Designing a minibinder against a Nuclease A inhibitor-like protein

The surface this binder covers on the Nuclease A inhibitor-like protein from Arcicella is built mostly from loops, with some helix and the tail end of the chain. It is rich in glutamate and aspartate, interspersed with arginine, proline and aromatic side chains. The binder, 66 residues long, meets it with two helices.

Target sequence: MLETSTDQNEVNTLKEQILPLIDDLRYPSESDEAVEYFEMEYTTAESISVQDFKLFNGIEPDKEVEAIAIEDFFEPLTRIEDWFGEEEKKYADNALKLQTLLTEKLTDIQVLKIGAVEIDVFLFGIYEENKWIGVKTILIET

Starting binder sequence: SQLERQMAALQKIKKPLRKRFRKEKRAGKRSEAWLKALILQVFQLFFAIKRLRKAIRRQRAAQAQQ

Predicted structure:
Amino acid sequence: MLETSTDQNEVNTLKEQILPLIDDLRYPSESDEAVEYFEMEYTTAESISVQDFKLFNGIEPDKEVEAIAIEDFFEPLTRIEDWFGEEEKKYADNALKLQTLLTEKLTDIQVLKIGAVEIDVFLFGIYEENKWIGVKTILIET
Amino acid sequence: SQLERQMAALQKIKKPLRKRFRKEKRAGKRSEAWLKALILQVFQLFFAIKRLRKAIRRQRAAQAQQ
């Protein structure tokens, strides 16, 4: 019996670090949908193509896809305005912590916006062999 | 509940303002100051709704423990 479950050590797994940061996080849109944890088991021998990502995740192959930068995903979440009180600053601070965590722990990060009107957004990257981790949300743009 | 009605009322105000912001930004005919004023109003509503949603969650949790 090997104690090789290093990724399940205590409370320091990446999932356990992500969940508190997204607990009350909503992505600004017409509907302000929750940001949710995302992971998939998929080969890490090379970057996953958009078409393979759609196939593996049961997304219709003809749905339109836009790739965006991770900075563009986080811009509305980490914005600070002059009128921000402590609650608004905490929201932005948690979002910045999430961005930092994902950038530090993941490689080959992709952000994909899939569909129109009701847009599924996936942010993910390689955490370890055959394990991709990230977050997902929904945008409503009518 | 009253909190839920308040949240729904704010959502009805915010949704069309957010949609207008996106439409006007795409059209490119408004000044940056005008667009900024609109999106700041949308953000204020976003956080007001968030505070209400949190209050509703706390109220439901307290009731479930009684």
């Amino acid at each position: 019996m090997l104690e090789t479950s290093t990724d399940q050590n205590e409370v320091n797994t990446l999932k356990e670090q992500i969940l508190p940061l997204i607990d009350d996080l909503r992505y600004p849109s017409e509907s302000d949908e929750a940001v949710e944890y995302f992971e998939m088991e998929y080969t890490t021998a090379e970057s996953i193509s958009v078409q393979d990502f759609k196939l593996f995740n049961g997304i219709e192959p003809d749905k339109e896809v836009e790739a965006i930068a991770i900075e563009d995903f986080f811009e509305p979440l980490t914005r600070i305005e002059d009128w921000f009180g402590e609650e608004e600053k905490k929201y932005a601070d948690n979002a910045l912590k999430l961005q930092t965590l994902l950038t530090e722990k993941l490689t080959d990060i992709q952000v994909l916006k899939i569909g129109a009107v009701e847009i599924d957004v996936f942010l993910f990257g390689i955490y370890e062999e055959n394990k991709w981790i990230g977050v997902k949300t929904i945008l409503i743009e009518t | 509940s009253q909190l839920e009605r308040q949240m729904a009322a704010l959502q009805k105000i915010k949704k069309p303002l957010r949609k207008r912001f996106r439409k006007e930004k795409r059209a490119g005919k408004r000044s940056e100051a005008w667009l900024k004023a609109l999106i700041l109003q949308v953000f204020q509503l976003f956080f007001a709704i968030k505070r209400l949603r949190k209050a509703i969650r706390r109220q439901r949790a307290a009731q479930a423990q009684q």

All structures and outcomes here come from computation, so the verdicts reflect predicted interfaces and no measured affinity. Each candidate makes one mutation in the working design, meaning the best binder so far, and is compared with it.

In helix 2, binder Phe46 rests against the target's Arg26, Pro28, Asp32 and Tyr91. What does Phe46Val do?

Prediction: The calculation strongly disfavors it and finds no reliable placement for the binder. Valine is hydrophobic too, but probably too short to fill the space the ring occupies.

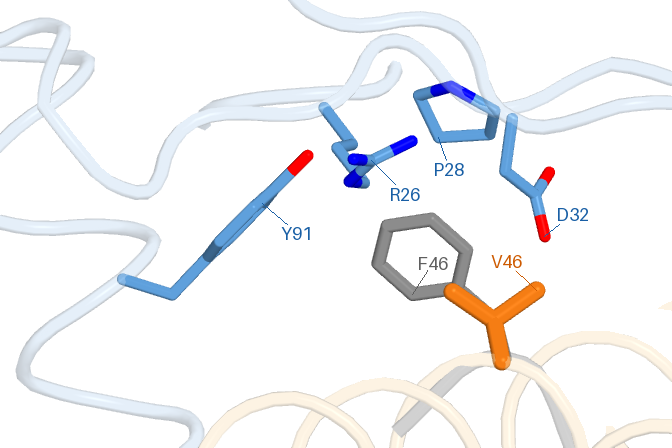
Phe46Val overlaid on the earlier pose, with the old side chain in gray, the new one in orange, and target Arg26, Pro28, Asp32 and Tyr91 in blue. Here and below, any dashes link polar atoms that lie close in one sampled model; the text counts only contacts that most of the models share.

In helix 1, binder Arg22 forms a salt bridge with target Glu30, touches Glu141 and hydrogen-bonds to the backbone of Thr142. How does Arg22Val fare?

Prediction: Predicted binding is essentially unchanged, and Arg22 stays. Valine makes no lasting contact, while binder Arg51 gains a salt bridge with target Glu87. The lost interactions may be worth little, or the new one may offset them.

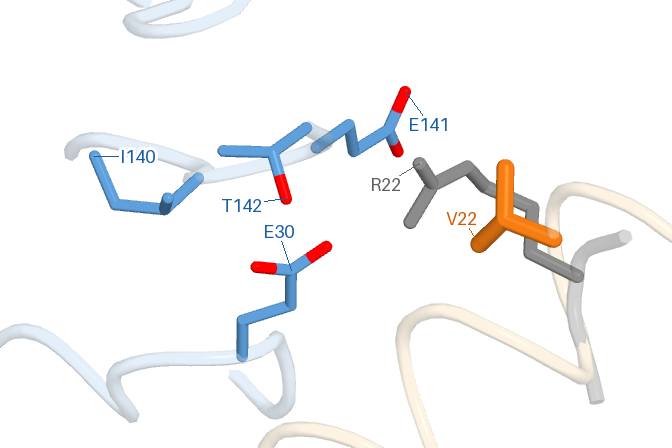
Arg22Val with target Glu30, Ile140, Glu141 and Thr142.

Binder Arg51, in helix 2, lies against Glu87 and pairs with Glu88 on a target helix. What follows from Arg51Gln?

Prediction: Predicted affinity falls sharply, and no dependable complex emerges. Glutamine is polar but shorter and neutral, so it likely cannot replace the charge pairing.

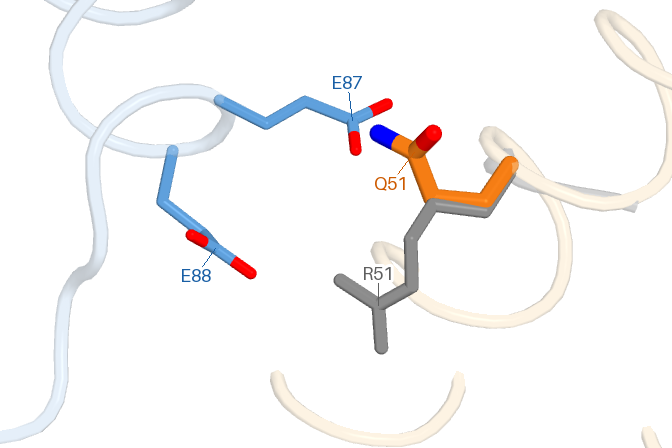
Arg51Gln overlaid on the earlier pose, with target Glu87 and Glu88.

Binder Ile39, in helix 2, only grazes Arg79 in a target loop. What is the effect of Ile39Glu?

Prediction: It is predicted to improve binding greatly, and Glu39 enters the working design. The glutamate forms a salt bridge with target Arg79. Binder Lys36 also pairs with target Glu81, and binder Lys50 settles against target Asp24. The likely gain comes from turning an underused hydrophobic side chain into a complementary charge.

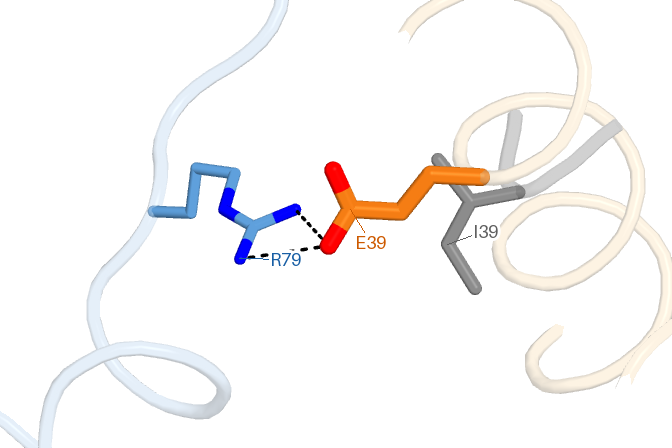
Ile39Glu with target Arg79.

Binder Phe47, in helix 2, nestles among the target's Trp83, Phe84, Glu88 and Tyr91. How does Phe47Leu compare?

Prediction: Predicted binding is much reduced. Leucine still reaches target Glu88 and Tyr91 but loses Trp83 and Phe84, and binder Arg18 no longer rests on target Glu30. A broad, flat ring seems necessary to span this aromatic cluster.

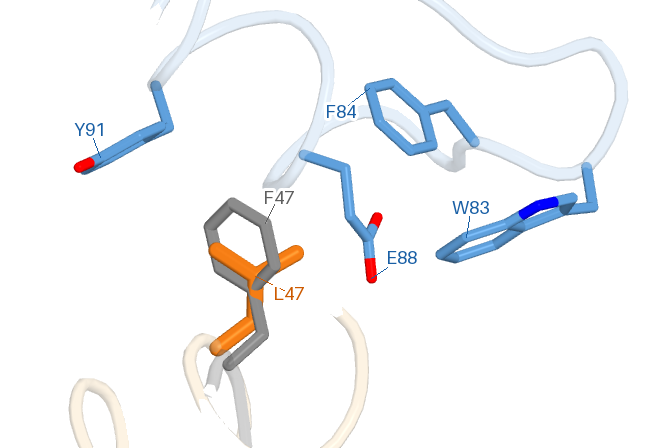
Phe47Leu with target Trp83, Phe84, Glu88 and Tyr91.

Binder Lys14, in helix 1, hydrogen-bonds to the backbone of target Ser29 and forms a salt bridge with Asp32. What happens with Lys14Arg?

Prediction: Predicted affinity holds about level, so Lys14 is retained. Arginine makes the same interactions, as might be expected of another long, positive side chain. At target Glu30, binder Lys15 trades packing for a salt bridge and binder Arg18 loses its packing.

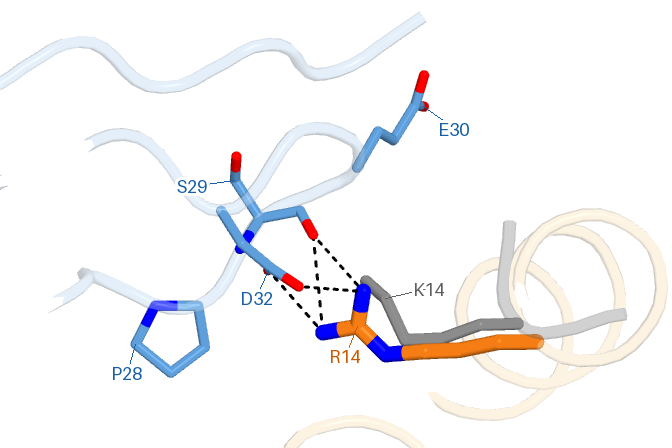
Lys14Arg with target Pro28, Ser29, Glu30 and Asp32.

Back at the binder ring that meets target Trp83, Phe84, Glu88 and Tyr91, what does Phe47Asn bring?

Prediction: This candidate is heavily disfavored by the calculation. Asparagine touches only target Trp83 and Glu88. Binder Phe46 also loses target Tyr91, and binder Lys36 its bridge to target Glu81. A small polar amide is probably a poor partner for aromatic surfaces.

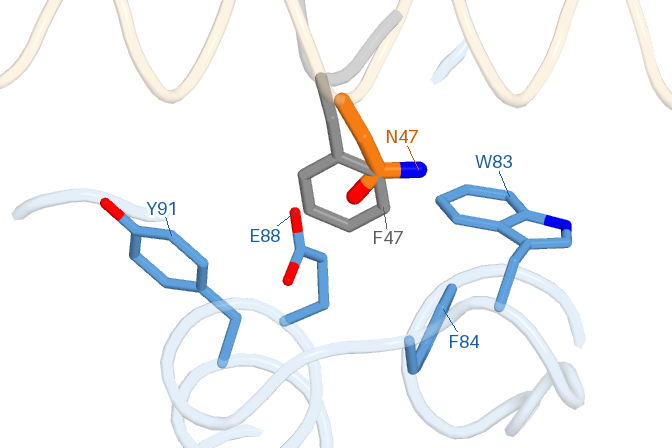
Phe47Asn with target Trp83, Phe84, Glu88 and Tyr91.

Binder Arg18, in helix 1, lies along target Ser29 and Glu30 and, in the working design, pairs with Glu141. Which way does Arg18Phe go?

Prediction: Predicted affinity rises, and Phe18 is carried forward with Glu39. The ring gives up the salt bridge but keeps target Ser29 and Glu30 and adds Pro28. Binder Arg22 shifts its salt bridge from target Glu141 to Glu30, which binder Lys19 now touches too, while binder Lys50 packs less closely on target Asp24. Aromatic rings often sit well on proline, which may explain the gain.

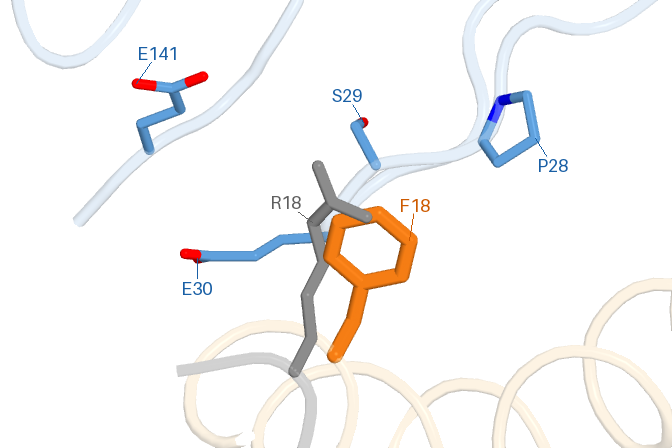
Arg18Phe with target Pro28, Ser29, Glu30 and Glu141.

Binder Lys14 still bonds to target Ser29 and Asp32, and now also lies snugly against the latter. What comes of Lys14His?

Prediction: It is predicted to impair binding severely, leaving the binder's position uncertain. Histidine is shorter and mostly uncharged at neutral pH, so it probably cannot sustain the salt bridge.

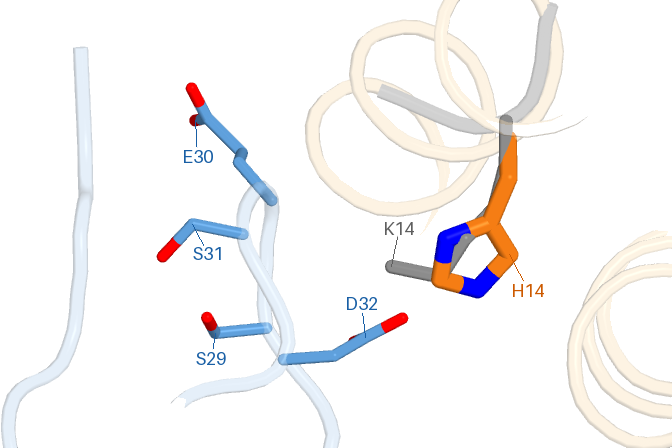
Lys14His overlaid on the earlier pose, with target Ser29, Glu30, Ser31 and Asp32.

Next along helix 1, binder Lys15 leans on target Glu30. How does Lys15Tyr turn out?

Prediction: Predicted affinity falls steeply. The binder adopts a different pose, in which the tyrosine hydrogen-bonds to the backbone of target Glu41 and touches Phe56, outside the original site. Added bulk or lost charge near Glu30 may be responsible, but these contacts do not settle it.

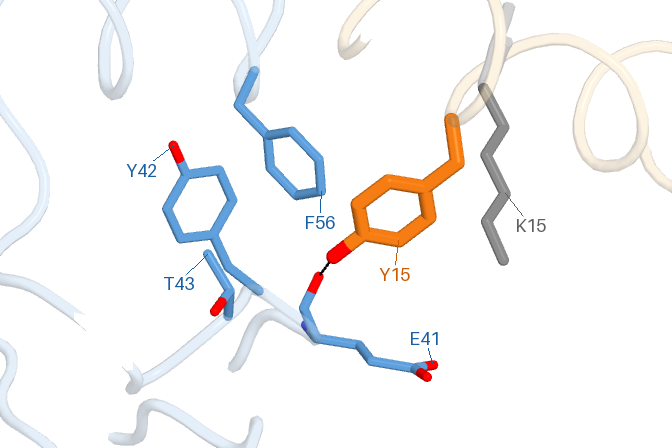
Lys15Tyr with the old binder overlaid on the new pose, beside target Glu41, Tyr42, Thr43 and Phe56.

In the working design, binder Arg51 forms salt bridges with both target Glu87 and Glu88. What does Arg51Asn do?

Prediction: Predicted binding is greatly reduced, with no trustworthy pose. Asparagine, like glutamine, is a neutral amide, which suggests that these glutamates call for positive charge, long reach or both.

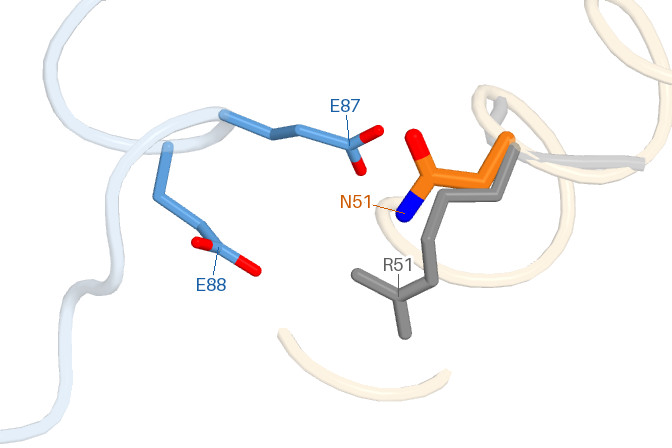
Arg51Asn overlaid on the earlier pose, with target Glu87 and Glu88.

Binder Phe47 still contacts target Trp83, Phe84, Glu88 and Tyr91. What if Phe47His puts a different ring there?

Prediction: The calculation disfavors it by a wide margin and cannot place the binder with confidence. Taken with leucine and asparagine, histidine suggests that the site needs a ring that is both large and nonpolar.

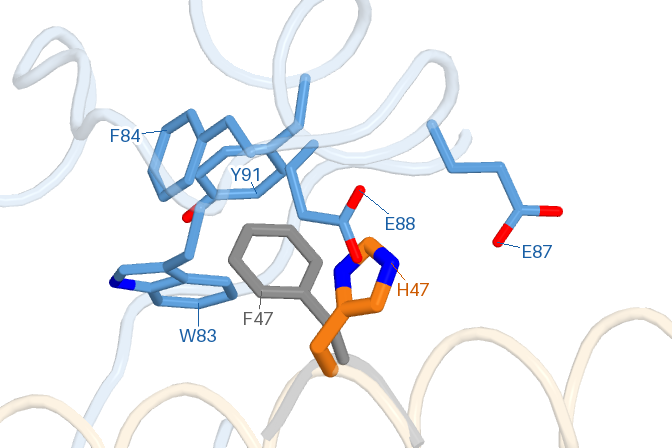
Phe47His overlaid on the earlier pose, with target Trp83, Phe84, Glu87, Glu88 and Tyr91.

Where binder Lys14 meets target Ser29 and Asp32, how does the hydrophobic mutation Lys14Leu fare?

Prediction: Predicted affinity falls a long way, and the model settles on no clear arrangement. Leucine's side chain offers neither a hydrogen bond nor a charge, the likely reason.

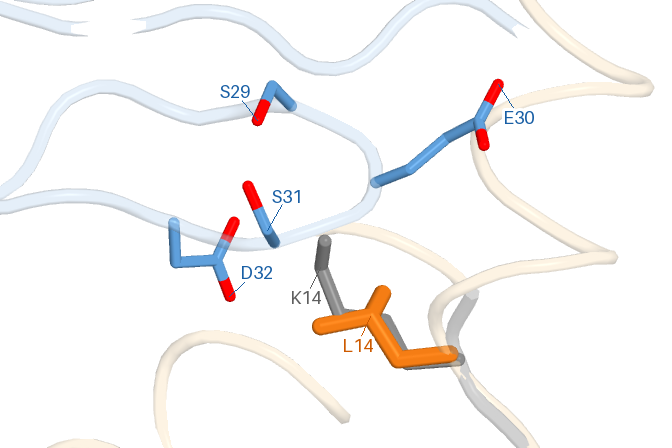
Lys14Leu overlaid on the earlier pose, with target Ser29, Glu30, Ser31 and Asp32.

Tyrosine is longer and carries a hydroxyl. Facing the same target residues, Ser29 and Asp32, what does Lys14Tyr give?

Prediction: This too is predicted to impair binding greatly, again without a credible pose. A hydrogen-bond donor alone appears insufficient, since only positively charged arginine has matched lysine here.

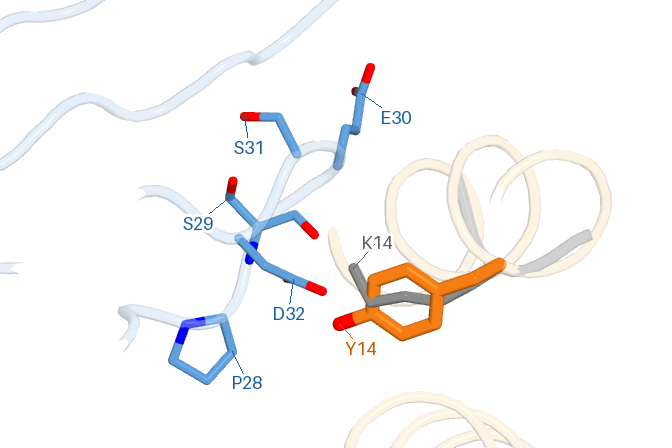
Lys14Tyr overlaid on the earlier pose, with target Pro28, Ser29, Glu30, Ser31 and Asp32.

Binder Arg53, in helix 2, lies against target Arg26, bringing like charges close together. What is the result of Arg53Leu?

Prediction: It is strongly disfavored by the calculation. The binder sits differently, and leucine finds no consistent partner. The local contacts do not explain this, although arginine's packing or its attraction to the broadly acidic surface might outweigh the repulsion.

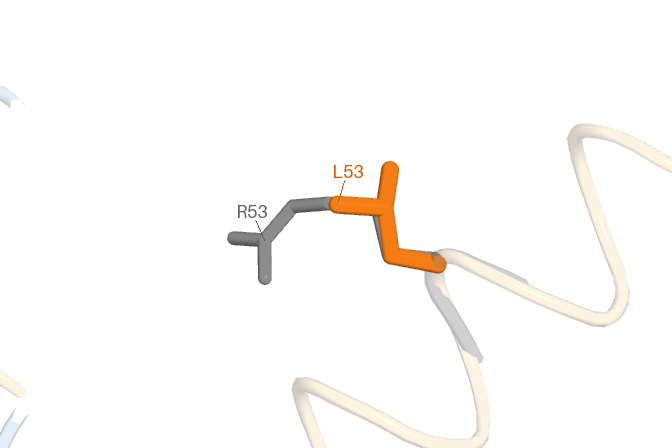
Arg53Leu with the old binder overlaid on the new pose and no target residue near enough to draw.

Binder Lys50, in helix 2, forms a salt bridge with target Asp24 and touches Tyr91. How does Lys50Leu compare?

Prediction: Predicted binding is improved, and Leu50 joins the working design. Leucine loses the salt bridge but fits against target Arg26 and Tyr91. Binder Lys54 now touches target Asp24, while binder Lys14 loses packing on target Asp32 but keeps its bridge. The tyrosine ring and the arginine's hydrocarbon stem probably suit a nonpolar neighbor.

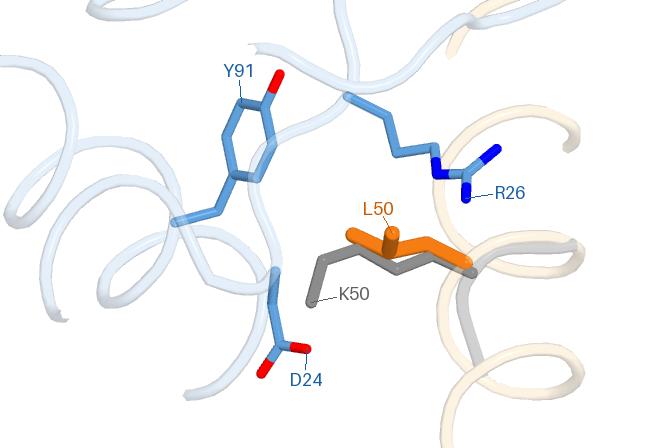
Lys50Leu with target Asp24, Arg26 and Tyr91.

With binder Arg53 still alongside target Arg26, what does Arg53Lys do?

Prediction: Predicted affinity is about the same, and Arg53 remains. Lysine rests on target Arg26 with the same closeness of like charges. Set against leucine, this suggests that a long, positive side chain is useful here.

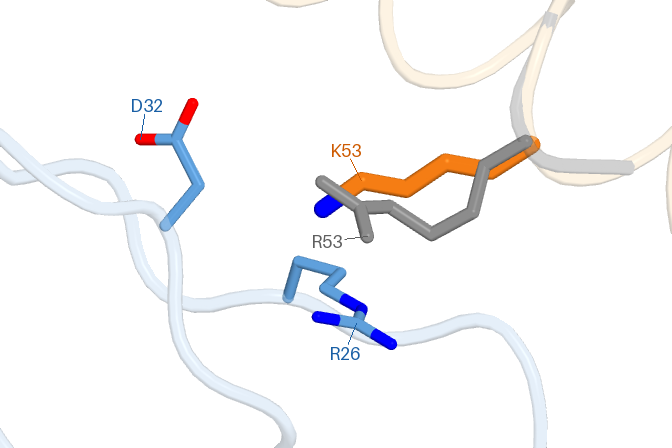
Arg53Lys with target Arg26 and Asp32.

Binder Lys19, in helix 1, touches target Glu30 and Thr142 and hydrogen-bonds to the latter. What follows from Lys19Asn?

Prediction: Predicted binding is effectively unchanged, so Lys19 is kept. Asparagine stays against target Glu30 and hydrogen-bonds to it and to Thr142, including the threonine's backbone, which binder Lys23 now reaches too. Such bonds may gain little because they replace bonds to water.

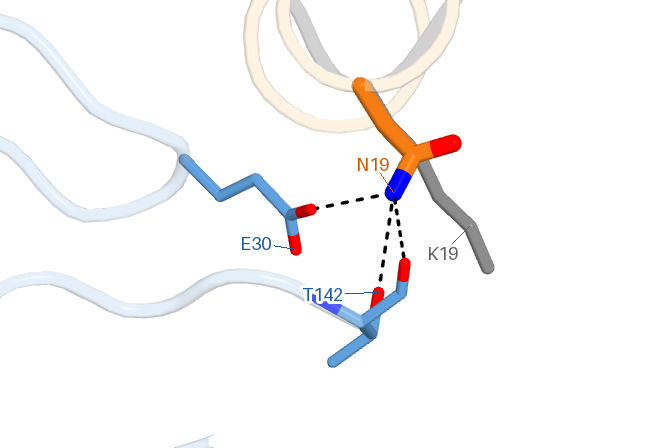
Lys19Asn with target Glu30 and Thr142.

The best design overall is Arg18Phe/Ile39Glu/Lys50Leu, which has a confidently modelled interface and is strongly favored over the start by the calculation.

Final binder sequence: SQLERQMAALQKIKKPLFKRFRKEKRAGKRSEAWLKALELQVFQLFFAILRLRKAIRRQRAAQAQQ

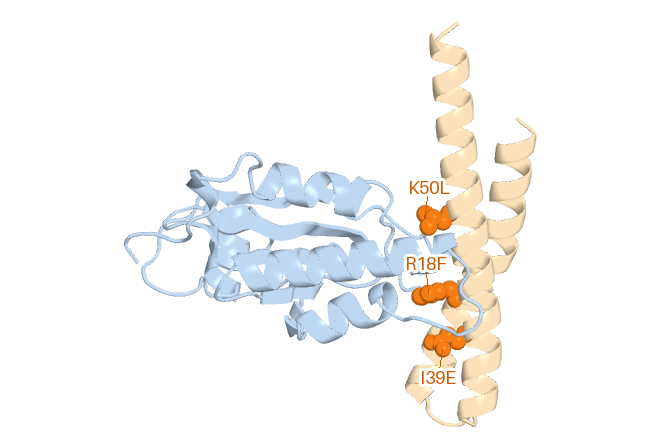
The whole final complex, with the target in pale blue, the binder in pale orange and the Arg18Phe/Ile39Glu/Lys50Leu side chains as orange spheres.

Against this target, the predictions favor a nonpolar core flanked by matched charges. In the core they favor phenylalanine at binder position 46, against target Arg26, Pro28 and Tyr91, and at 47, against Trp83, Phe84 and Tyr91. A ring at binder position 18 over target Pro28 and a leucine at 50 beside target Arg26 and Tyr91 extend that core, even though each gives up a salt bridge.

Around it, they favor lysine or arginine at binder position 14 for target Ser29 and Asp32, arginine at 51 for target Glu87 and Glu88, and glutamate at 39 for target Arg79. They also favor keeping lysine at 15 and a long positive side chain at 53, for less clear reasons. Binder positions 19 and 22 each tolerate the one mutation tried. The changes to avoid, by these predictions, are smaller side chains at 46 and 47, neutral ones at 14, 51 and 53, and tyrosine at 15.